Engineer: The target is a bacterial protein with an ArsR-type helix-turn-helix domain, and the binder is a 64-residue minibinder.

Target sequence: MIPNEKLLESLSRLFGLLRDTNRLKILFAIGKDKKSVSEIMNETSLPQTLVSFHLRPLRESGILTTERKGAFIYYSLSEPNLIDLLLSLCGVSPRDSIKEKVTFVCPPMPFMRRWMKGGD

Starting binder: DEEFEKEVLGNALYDYLDEGKSKEEVFDEYEEILREEGVSDERIEVLLEELASAIEAIEELINQ

Structure prediction before any mutation:
């Protein structure tokens, strides 16, 4: 059965937010933990401006929540199970040539399928 | 030390971008935090330049 239109629009908005490769890197770097900006930078190898730029829409949308502890702001997923869903999607990604591996983002699946590269 | 400076810069960017503080407020608070932690005046000036550059870069990304 087809979900109602409000659910479809919400899901569409979620995928729009997630289709950026750098945002996906950040989400997987946080995982089910709490991570500060420097921890996210270290795990993603992204510069601070790009990390801060992408963290904002993720927090505004409610995908991430924040906790301030002194000089640190810690980011965590509002719904940690999102990581499990994203990992499951890696198994059904569009077929791709197997060349450059994203070793810290996606676990091996029985069928390595092409997944969205660059997300545009 | 260097990770601390990155965290304080991240906090400044968060305050500007997410909480809507003015640039003036953010620069003043960022400088004060660094002084309280014993960061030298020379290093503070470098870090304030980095904050200014980061804000400009992010604003360009937003406005594209």
């Amino acid at each position: 059965m087809i979900p109602n239109e409000k659910l479809l629009e919400s899901l569409s908005r979620l995928f729009g937010l997630l289709r950026d490769t750098n945002r996906l890197k950040i989400l997987f770097a946080i995982g089910k933990d709490k991570k500060s900006v420097s921890e996210i930078m270290n795990e993603t190898s992204l510069p601070q401006t790009l990390v801060s730029f992408h963290l904002r829409p993720l927090r505004e949308s409610g995908i991430l929540t924040t906790e301030r502890k002194g000089a640190f702001i810690y980011y965590s997923l509002s719904e940690p199970n999102l990581i499990d869903l994203l990992l499951s999607l890696c198994g059904v990604s569009p077929r791709d040539s197997i060349k450059e591996k994203v070793t810290f983002v996606c676990p091996p699946m029985p069928f390595m399928r092409r997944w969205m590269k660059g997300g545009d | 030390d260097e990770e601390f400076e990155k965290e304080v810069l991240g906090n400044a960017l968060y305050d500007y971008l997410d909480e809507g503080k003015s640039k003036e407020e953010v620069f003043d608070e960022y400088e004060e935090i660094l002084r309280e932690e014993g960061v030298s005046d020379e290093r503070i000036e470098v870090l304030l330049e980095e904050l200014a550059s980061a804000i400009e870069a992010i604003e360009e990304l937003i406005n594209q």

Where does the binder sit?

Analyst: It covers a helical face of the target that includes Ser38, Gln48, Phe53 and Arg59, plus the strands and loop from Thr66 to Tyr75. The binder's first helix makes most of the contacts, while its third meets target Thr49 and Phe53. These structures and every effect on binding are a model's computed judgments, not measurements.

Engineer: In the first helix, binder Leu9 rests against target Gln48. What does Leu9→Tyr do?

Analyst: It is predicted to weaken binding, so the starting design remains the current lead. The model cannot place this variant reliably. A rigid aromatic ring may fit poorly beside Gln48.

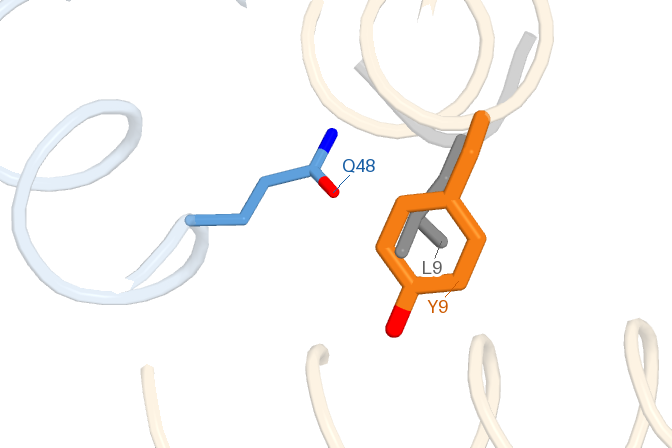
Leu9→Tyr beside target Gln48, with the old side chain gray, the new one orange and the target blue. In every panel, a dashed line is a polar contact in that particular model; the text follows the consensus of the predictions, so the two can differ.

Engineer: Binder Glu7 hydrogen-bonds to target Ser36, Ser38 and the backbone of Val37 and Ser38, and touches Phe72. Binder Ile62, in the third helix, meets target Phe53. What about Glu7→Lys with Ile62→Glu?

Analyst: That design is less likely to bind, by the model, and has no dependable pose. Lysine cannot accept hydrogen bonds as a carboxylate does, and glutamate puts charge against an aromatic ring. Either could be responsible.

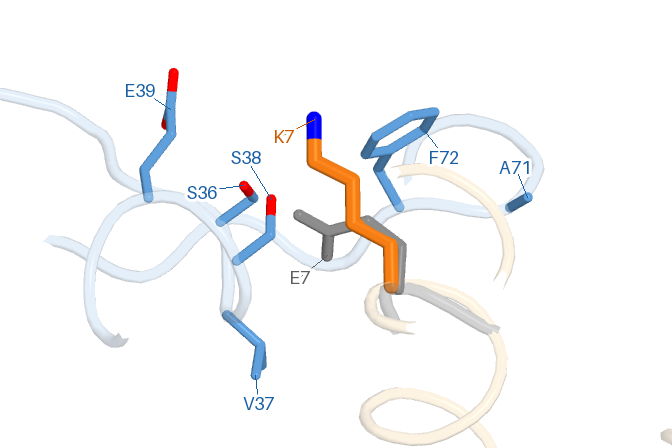
Glu7→Lys, overlaid on the earlier pose, near target Ser36, Val37, Ser38 and Phe72.

Engineer: And Glu7→Asp alone, at that same cluster of target serines and backbone groups?

Analyst: Binding is predicted to strengthen greatly, and this becomes the current lead. Asp7 keeps the hydrogen bonds and still touches target Ser38 and Phe72. Binder Glu3 gains contact with target Ser38, and binder Phe4 shifts from target Ala71 to Phe72. The shorter side chain plausibly holds the same network with less flexibility to give up.

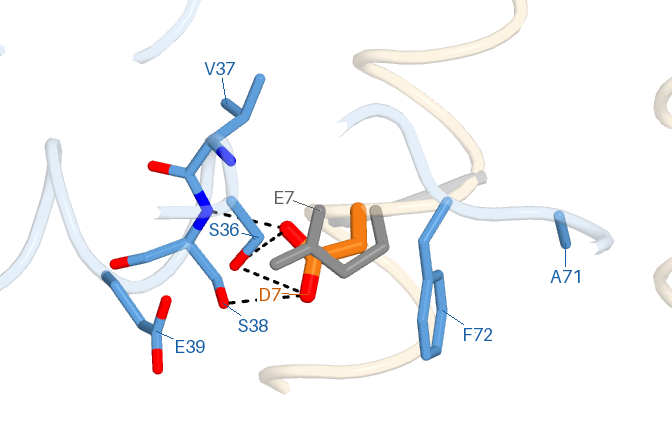
Glu7→Asp with target Ser36, Val37, Ser38 and Phe72.

Engineer: Further along the first helix, Leu13 touches target Ser52, while Asp18 lies against target Arg56 and forms a salt bridge with Arg59. How do Leu13→Ser and Asp18→Lys fare?

Analyst: Together they are predicted to weaken binding sharply, and the model settles on no clear arrangement. Serine offers less nonpolar surface, and lysine would face positive arginines, but their effects cannot be separated.

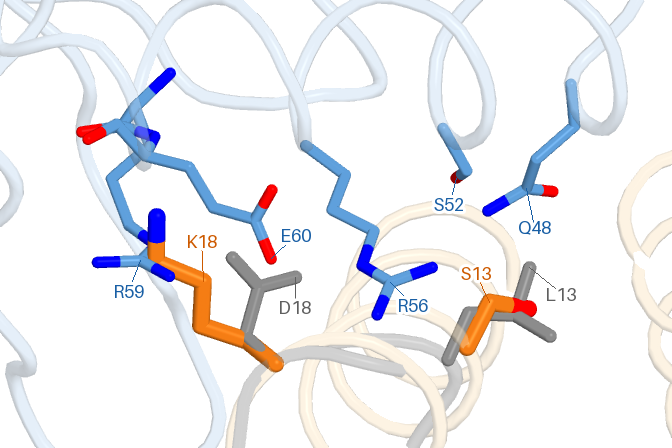
Leu13→Ser and Asp18→Lys, overlaid on the earlier pose, near target Ser52, Arg56 and Arg59.

Engineer: Near the binder's N-terminus, Phe4 leans on target Phe72. What happens with Phe4→Arg?

Analyst: The model makes it less likely to bind than the current lead. Arg4 still reaches Phe72, but binder Glu3 loses its packing against target Ser38. An aromatic ring is probably the better partner for Phe72.

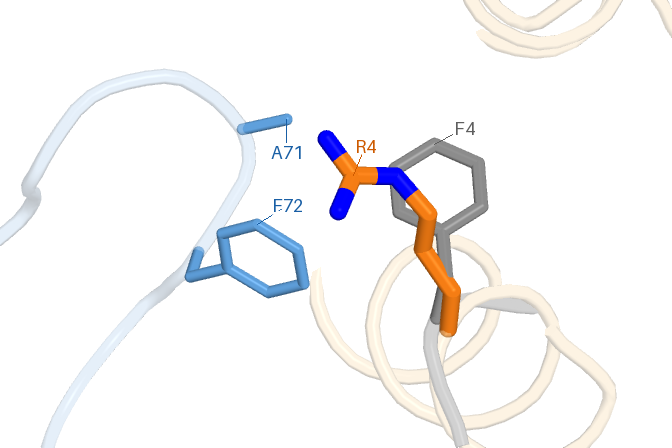
Phe4→Arg beside target Ala71 and Phe72.

Engineer: Binder Asp7 holds the hydrogen bonds around target Ser36 to Ser38, and binder Leu9 touches target Gln48. What of Asp7→Lys with Leu9→Ala?

Analyst: A large weakening of binding is predicted, with no trustworthy pose. Losing the carboxylate is a likely cause, as both designs with Lys7 fare poorly. Each has a second change, though, and here alanine may also leave Gln48 less covered.

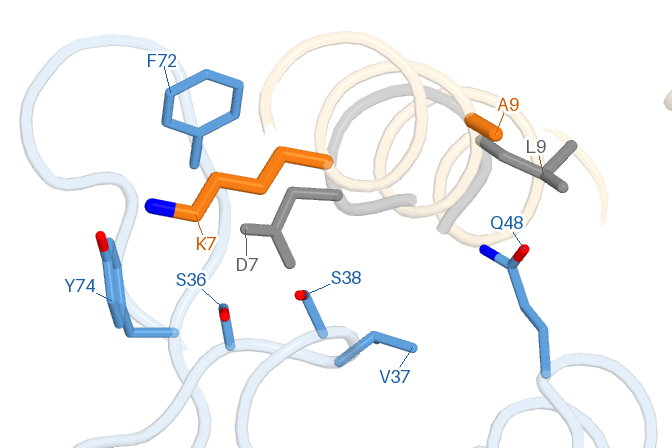
Asp7→Lys and Leu9→Ala with target Ser36, Ser38, Gln48 and Phe72.

Engineer: Binder Leu17, late in the first helix, has a backbone hydrogen bond with target Arg56. What does Leu17→Asp give?

Analyst: It is far less likely to bind, by the model. Asp17 lies against Arg56 and forms a salt bridge with it, so the new contacts do not explain the result. Aspartate's low helix propensity, or the cost of stripping water from its charge, may outweigh the pairing.

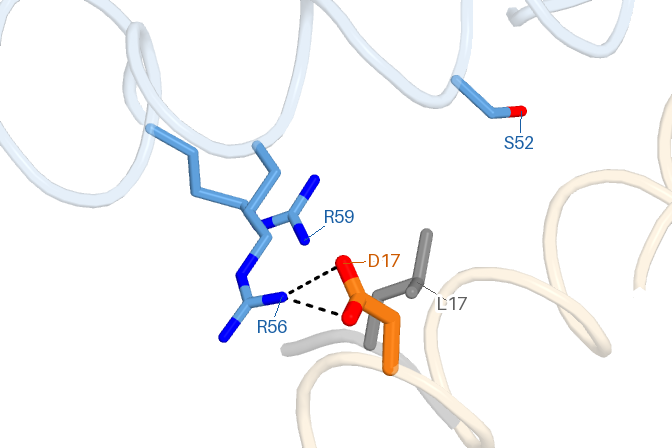
Leu17→Asp with target Ser52, Arg56 and Arg59.

Engineer: Binder Leu9 touches target Gln48, and Leu61, in the binder's third helix, touches target Phe53. How about Leu9→Met with Leu61→Met?

Analyst: The pair is predicted to strengthen binding greatly, and both join Asp7 in the current lead. Met9 stays against Gln48, while Met61 reaches target Thr49 as well as Phe53. Binder Asn11 loses a hydrogen bond to the backbone of target Ala71. Flexible, unbranched methionine may follow this surface more closely, though neither change can take the credit alone.

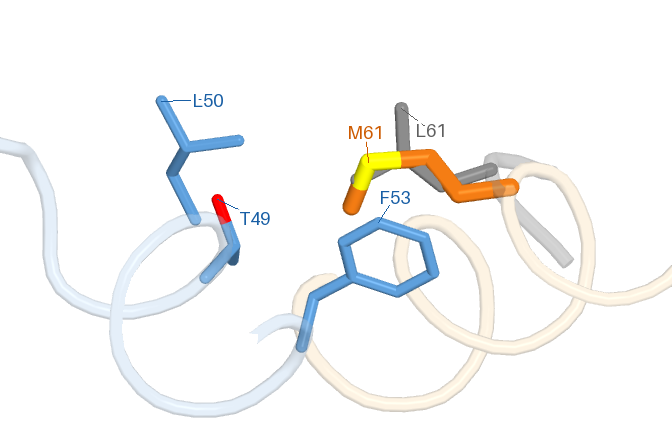
Leu61→Met with target Thr49, Leu50 and Phe53.

Engineer: Tyr14, in the binder's first helix, nestles against target Arg59, Thr66 and Ile73 and hydrogen-bonds to Thr66. What follows from Tyr14→Ile?

Analyst: Predicted binding weakens sharply. Ile14 touches target Ser52 and Leu55 instead. Other contacts rearrange: binder Gly10 gains a backbone hydrogen bond to Ser52, and binder Asn11 trades its hydrogen bond with target Arg68 for one with the Ala71 backbone. Isoleucine probably falls short because it lacks the reach and the hydroxyl that tie tyrosine to the target's strands.

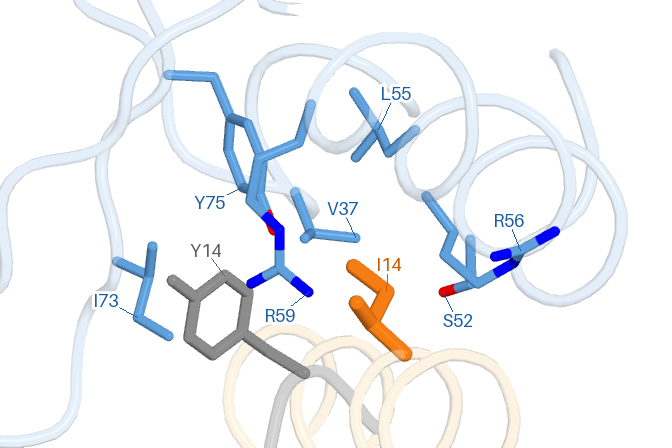
Tyr14→Ile among target Ser52, Leu55, Arg59 and Ile73.

Engineer: Take Leu13→Arg with Leu17→Val. The first leucine touches target Ser52, and the second has the backbone hydrogen bond with target Arg56.

Analyst: By the model, that design is much less likely to bind, and its placement is uncertain. Arg13 could bring unwelcome bulk and charge near Arg56, and valine suits helices less well than leucine. Both explanations are tentative.

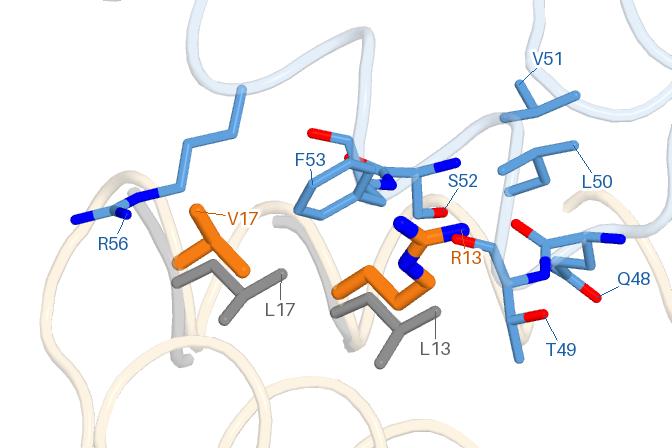
Leu13→Arg and Leu17→Val, overlaid on the earlier pose, near target Ser52, Phe53 and Arg56.

Engineer: Early in the first helix, Glu3 touches target Ser38 and hydrogen-bonds to Asn42. Binder Lys6 touches target Met41 and has a backbone hydrogen bond with Gln48. What about Glu3→Asp with Lys6→Arg?

Analyst: Predicted binding is about the same, so the current lead stands. The old contacts persist, and Arg6 adds contact with target Ser38 and a hydrogen bond to Asn42. Both changes preserve charge, which may be why they are tolerated.

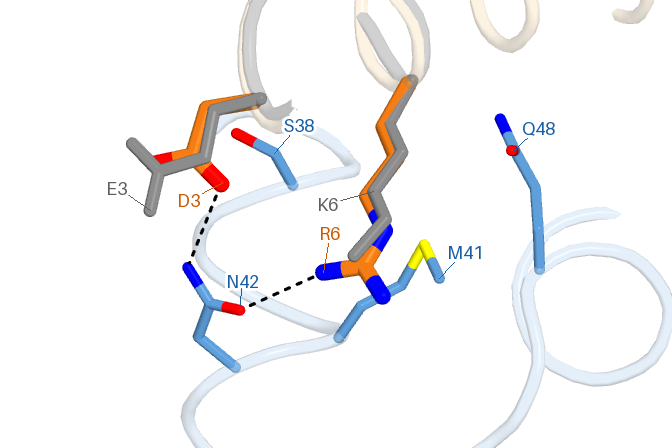
Glu3→Asp and Lys6→Arg with target Ser38, Met41, Asn42 and Gln48.

Engineer: Binder Asn11 hydrogen-bonds to target Arg68 and touches Ala71 and Ile73. Ile33, in the binder's second helix, also touches Ala71. What do Asn11→Gly and Ile33→Trp do?

Analyst: They are predicted to strengthen binding, and both enter the current lead. Gly11 only grazes the former partners, while Trp33 lies over target Gly70 and Ala71. Binder Val8 gains contact with Ala71, and binder Glu19 loses a salt bridge to target Arg68. Removing one side chain and enlarging another may seat the target's loop against a more nonpolar surface, but their separate contributions are unknown.

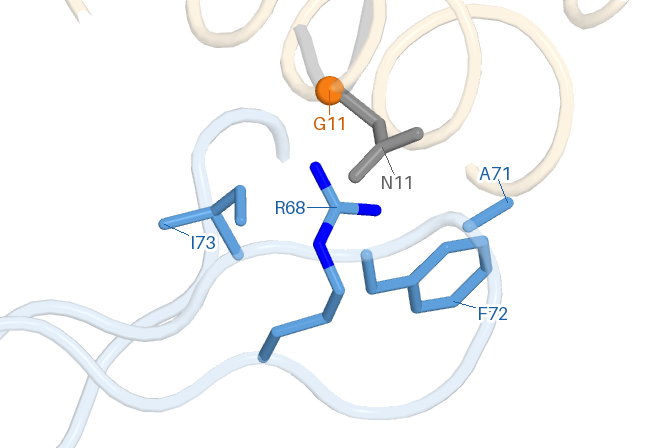
Asn11→Gly with target Arg68, Ala71, Phe72 and Ile73.

Engineer: In this lead, binder Glu3 still meets target Ser38 and Asn42, and binder Lys6 meets target Met41 and Gln48. How do Glu3→Asp and Lys6→Arg behave here?

Analyst: Again the model sees little difference, and neither is kept. Arg6 makes the same additions at target Ser38 and Asn42, so an extra hydrogen bond need not improve predicted binding.

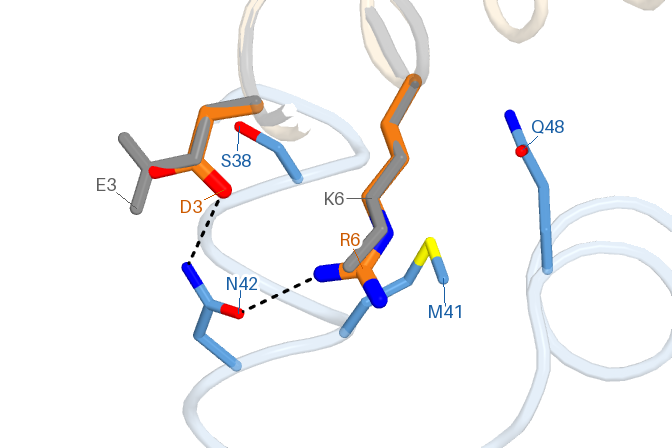
Glu3→Asp and Lys6→Arg beside target Ser38, Met41, Asn42 and Gln48.

Engineer: What about Glu3→Asn, at that spot by target Ser38 and Asn42, with Glu24→Gln? Glu24 sits in the binder's second helix without a lasting target contact.

Analyst: The design is about as likely to bind, by the model, and the current lead stays. Asn3 keeps both partners, Gln24 makes no stable contact, and binder Lys6 picks up target Ser38. Position 3 seems able to do its job without a negative charge.

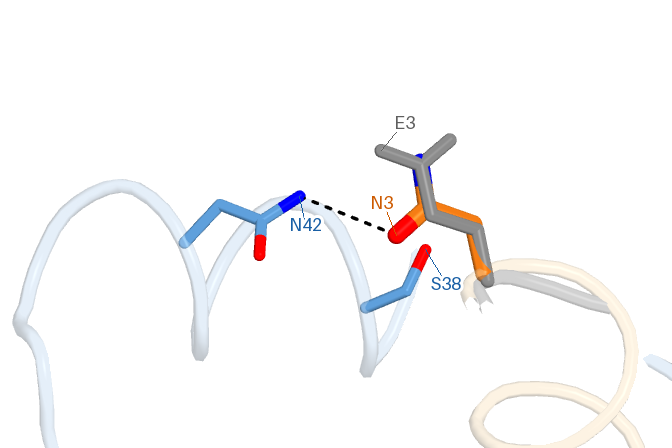
Glu3→Asn with target Ser38 and Asn42.

Engineer: Binder Tyr14 spans target Arg59, Thr66 and Ile73, and binder Met61 covers target Thr49 and Phe53. What comes of Tyr14→Leu with Met61→Ile?

Analyst: Binding is predicted to weaken greatly, and no reliable pose emerges. Leucine, like isoleucine at position 14, lacks the ring and hydroxyl, which makes the lost tyrosine a likely cause. A shorter, branched residue at 61 may contribute.

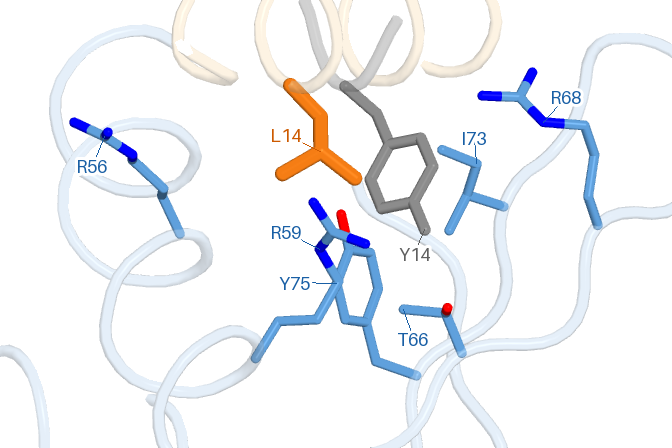
Tyr14→Leu with target Arg59, Thr66, Arg68 and Ile73.

Engineer: Tyr30, in the binder's second helix, has no persistent target contact, and Ala57, in its third, just brushes target Thr49. What about Tyr30→Met with Ala57→Glu?

Analyst: Predicted binding is essentially unchanged, and neither is carried forward. Glu57 rests against Thr49 and hydrogen-bonds to it, Met30 stays out of the interface, and binder Val8 loses target Ala71. The gain and loss may offset each other.

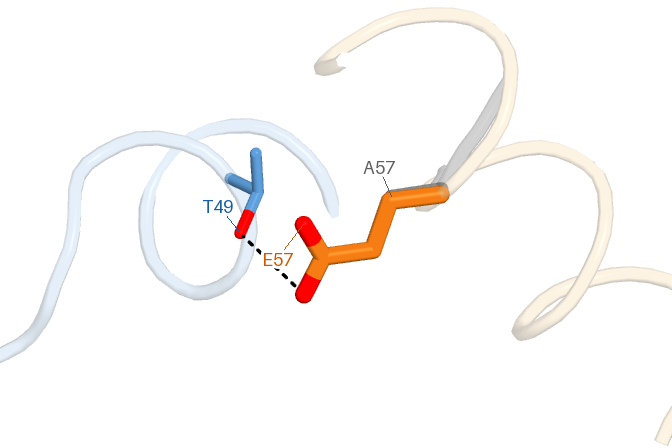
Ala57→Glu beside target Thr49.

Engineer: And Ile44→Val with Glu56→Asp? Both positions are in the binder's third helix, with no regular target partner.

Analyst: The model puts this design about level with the current lead, which is retained. Neither new residue engages the target, and such conservative changes probably disturb the fold little.

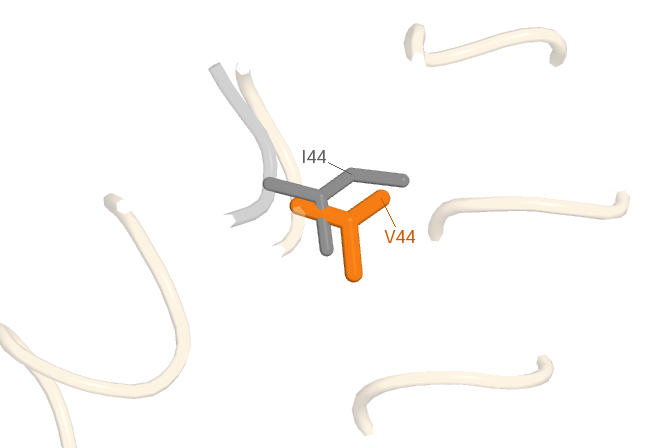
Ile44→Val, with no target residue close enough to be drawn.

Engineer: Which design is best overall?

Analyst: The one carrying Glu7→Asp, Leu9→Met, Asn11→Gly, Ile33→Trp and Leu61→Met. By the model, it is far more likely to bind than the starting design, and its interface is confidently predicted.

Final binder: DEEFEKDVMGGALYDYLDEGKSKEEVFDEYEEWLREEGVSDERIEVLLEELASAIEAIEEMINQ

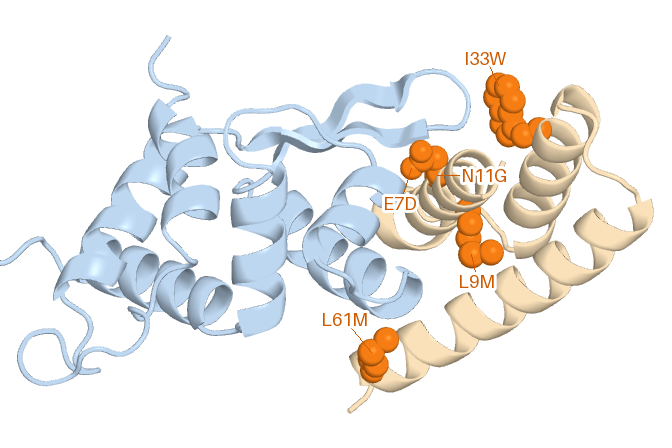
The whole final complex, with the target pale blue, the binder pale orange and the side chains that differ from the start as orange spheres.

Engineer: What does this target want from a binder?

Analyst: The predictions favor a first helix with a short carboxylate, Asp7, against target Ser36 to Ser38, and a hydroxyl-bearing ring, Tyr14, reaching target Arg59, Thr66 and Ile73. They also prefer aromatic Phe4 to arginine beside target Phe72, and Leu17 to aspartate beside target Arg56. Binder Leu13 and the salt bridge from Asp18 to target Arg59 look worth keeping, though that evidence comes from paired changes.

Nonpolar contacts complete the favored interface. Binder Ile58, Met61 and Ile62 cover target Phe53, and binder Met9 meets target Gln48, with the methionines supported as a pair. The same goes for tiny Gly11 and broad Trp33 at the target's Gly70–Ala71 loop. Binder position 3 tolerates other hydrogen-bonding residues, and position 6 takes lysine or arginine.

The predictions disfavor aliphatic residues at 14, tyrosine at 9, and designs with lysine at 7 or 18. An added salt bridge or hydrogen bond is not enough by itself to make them favor a design.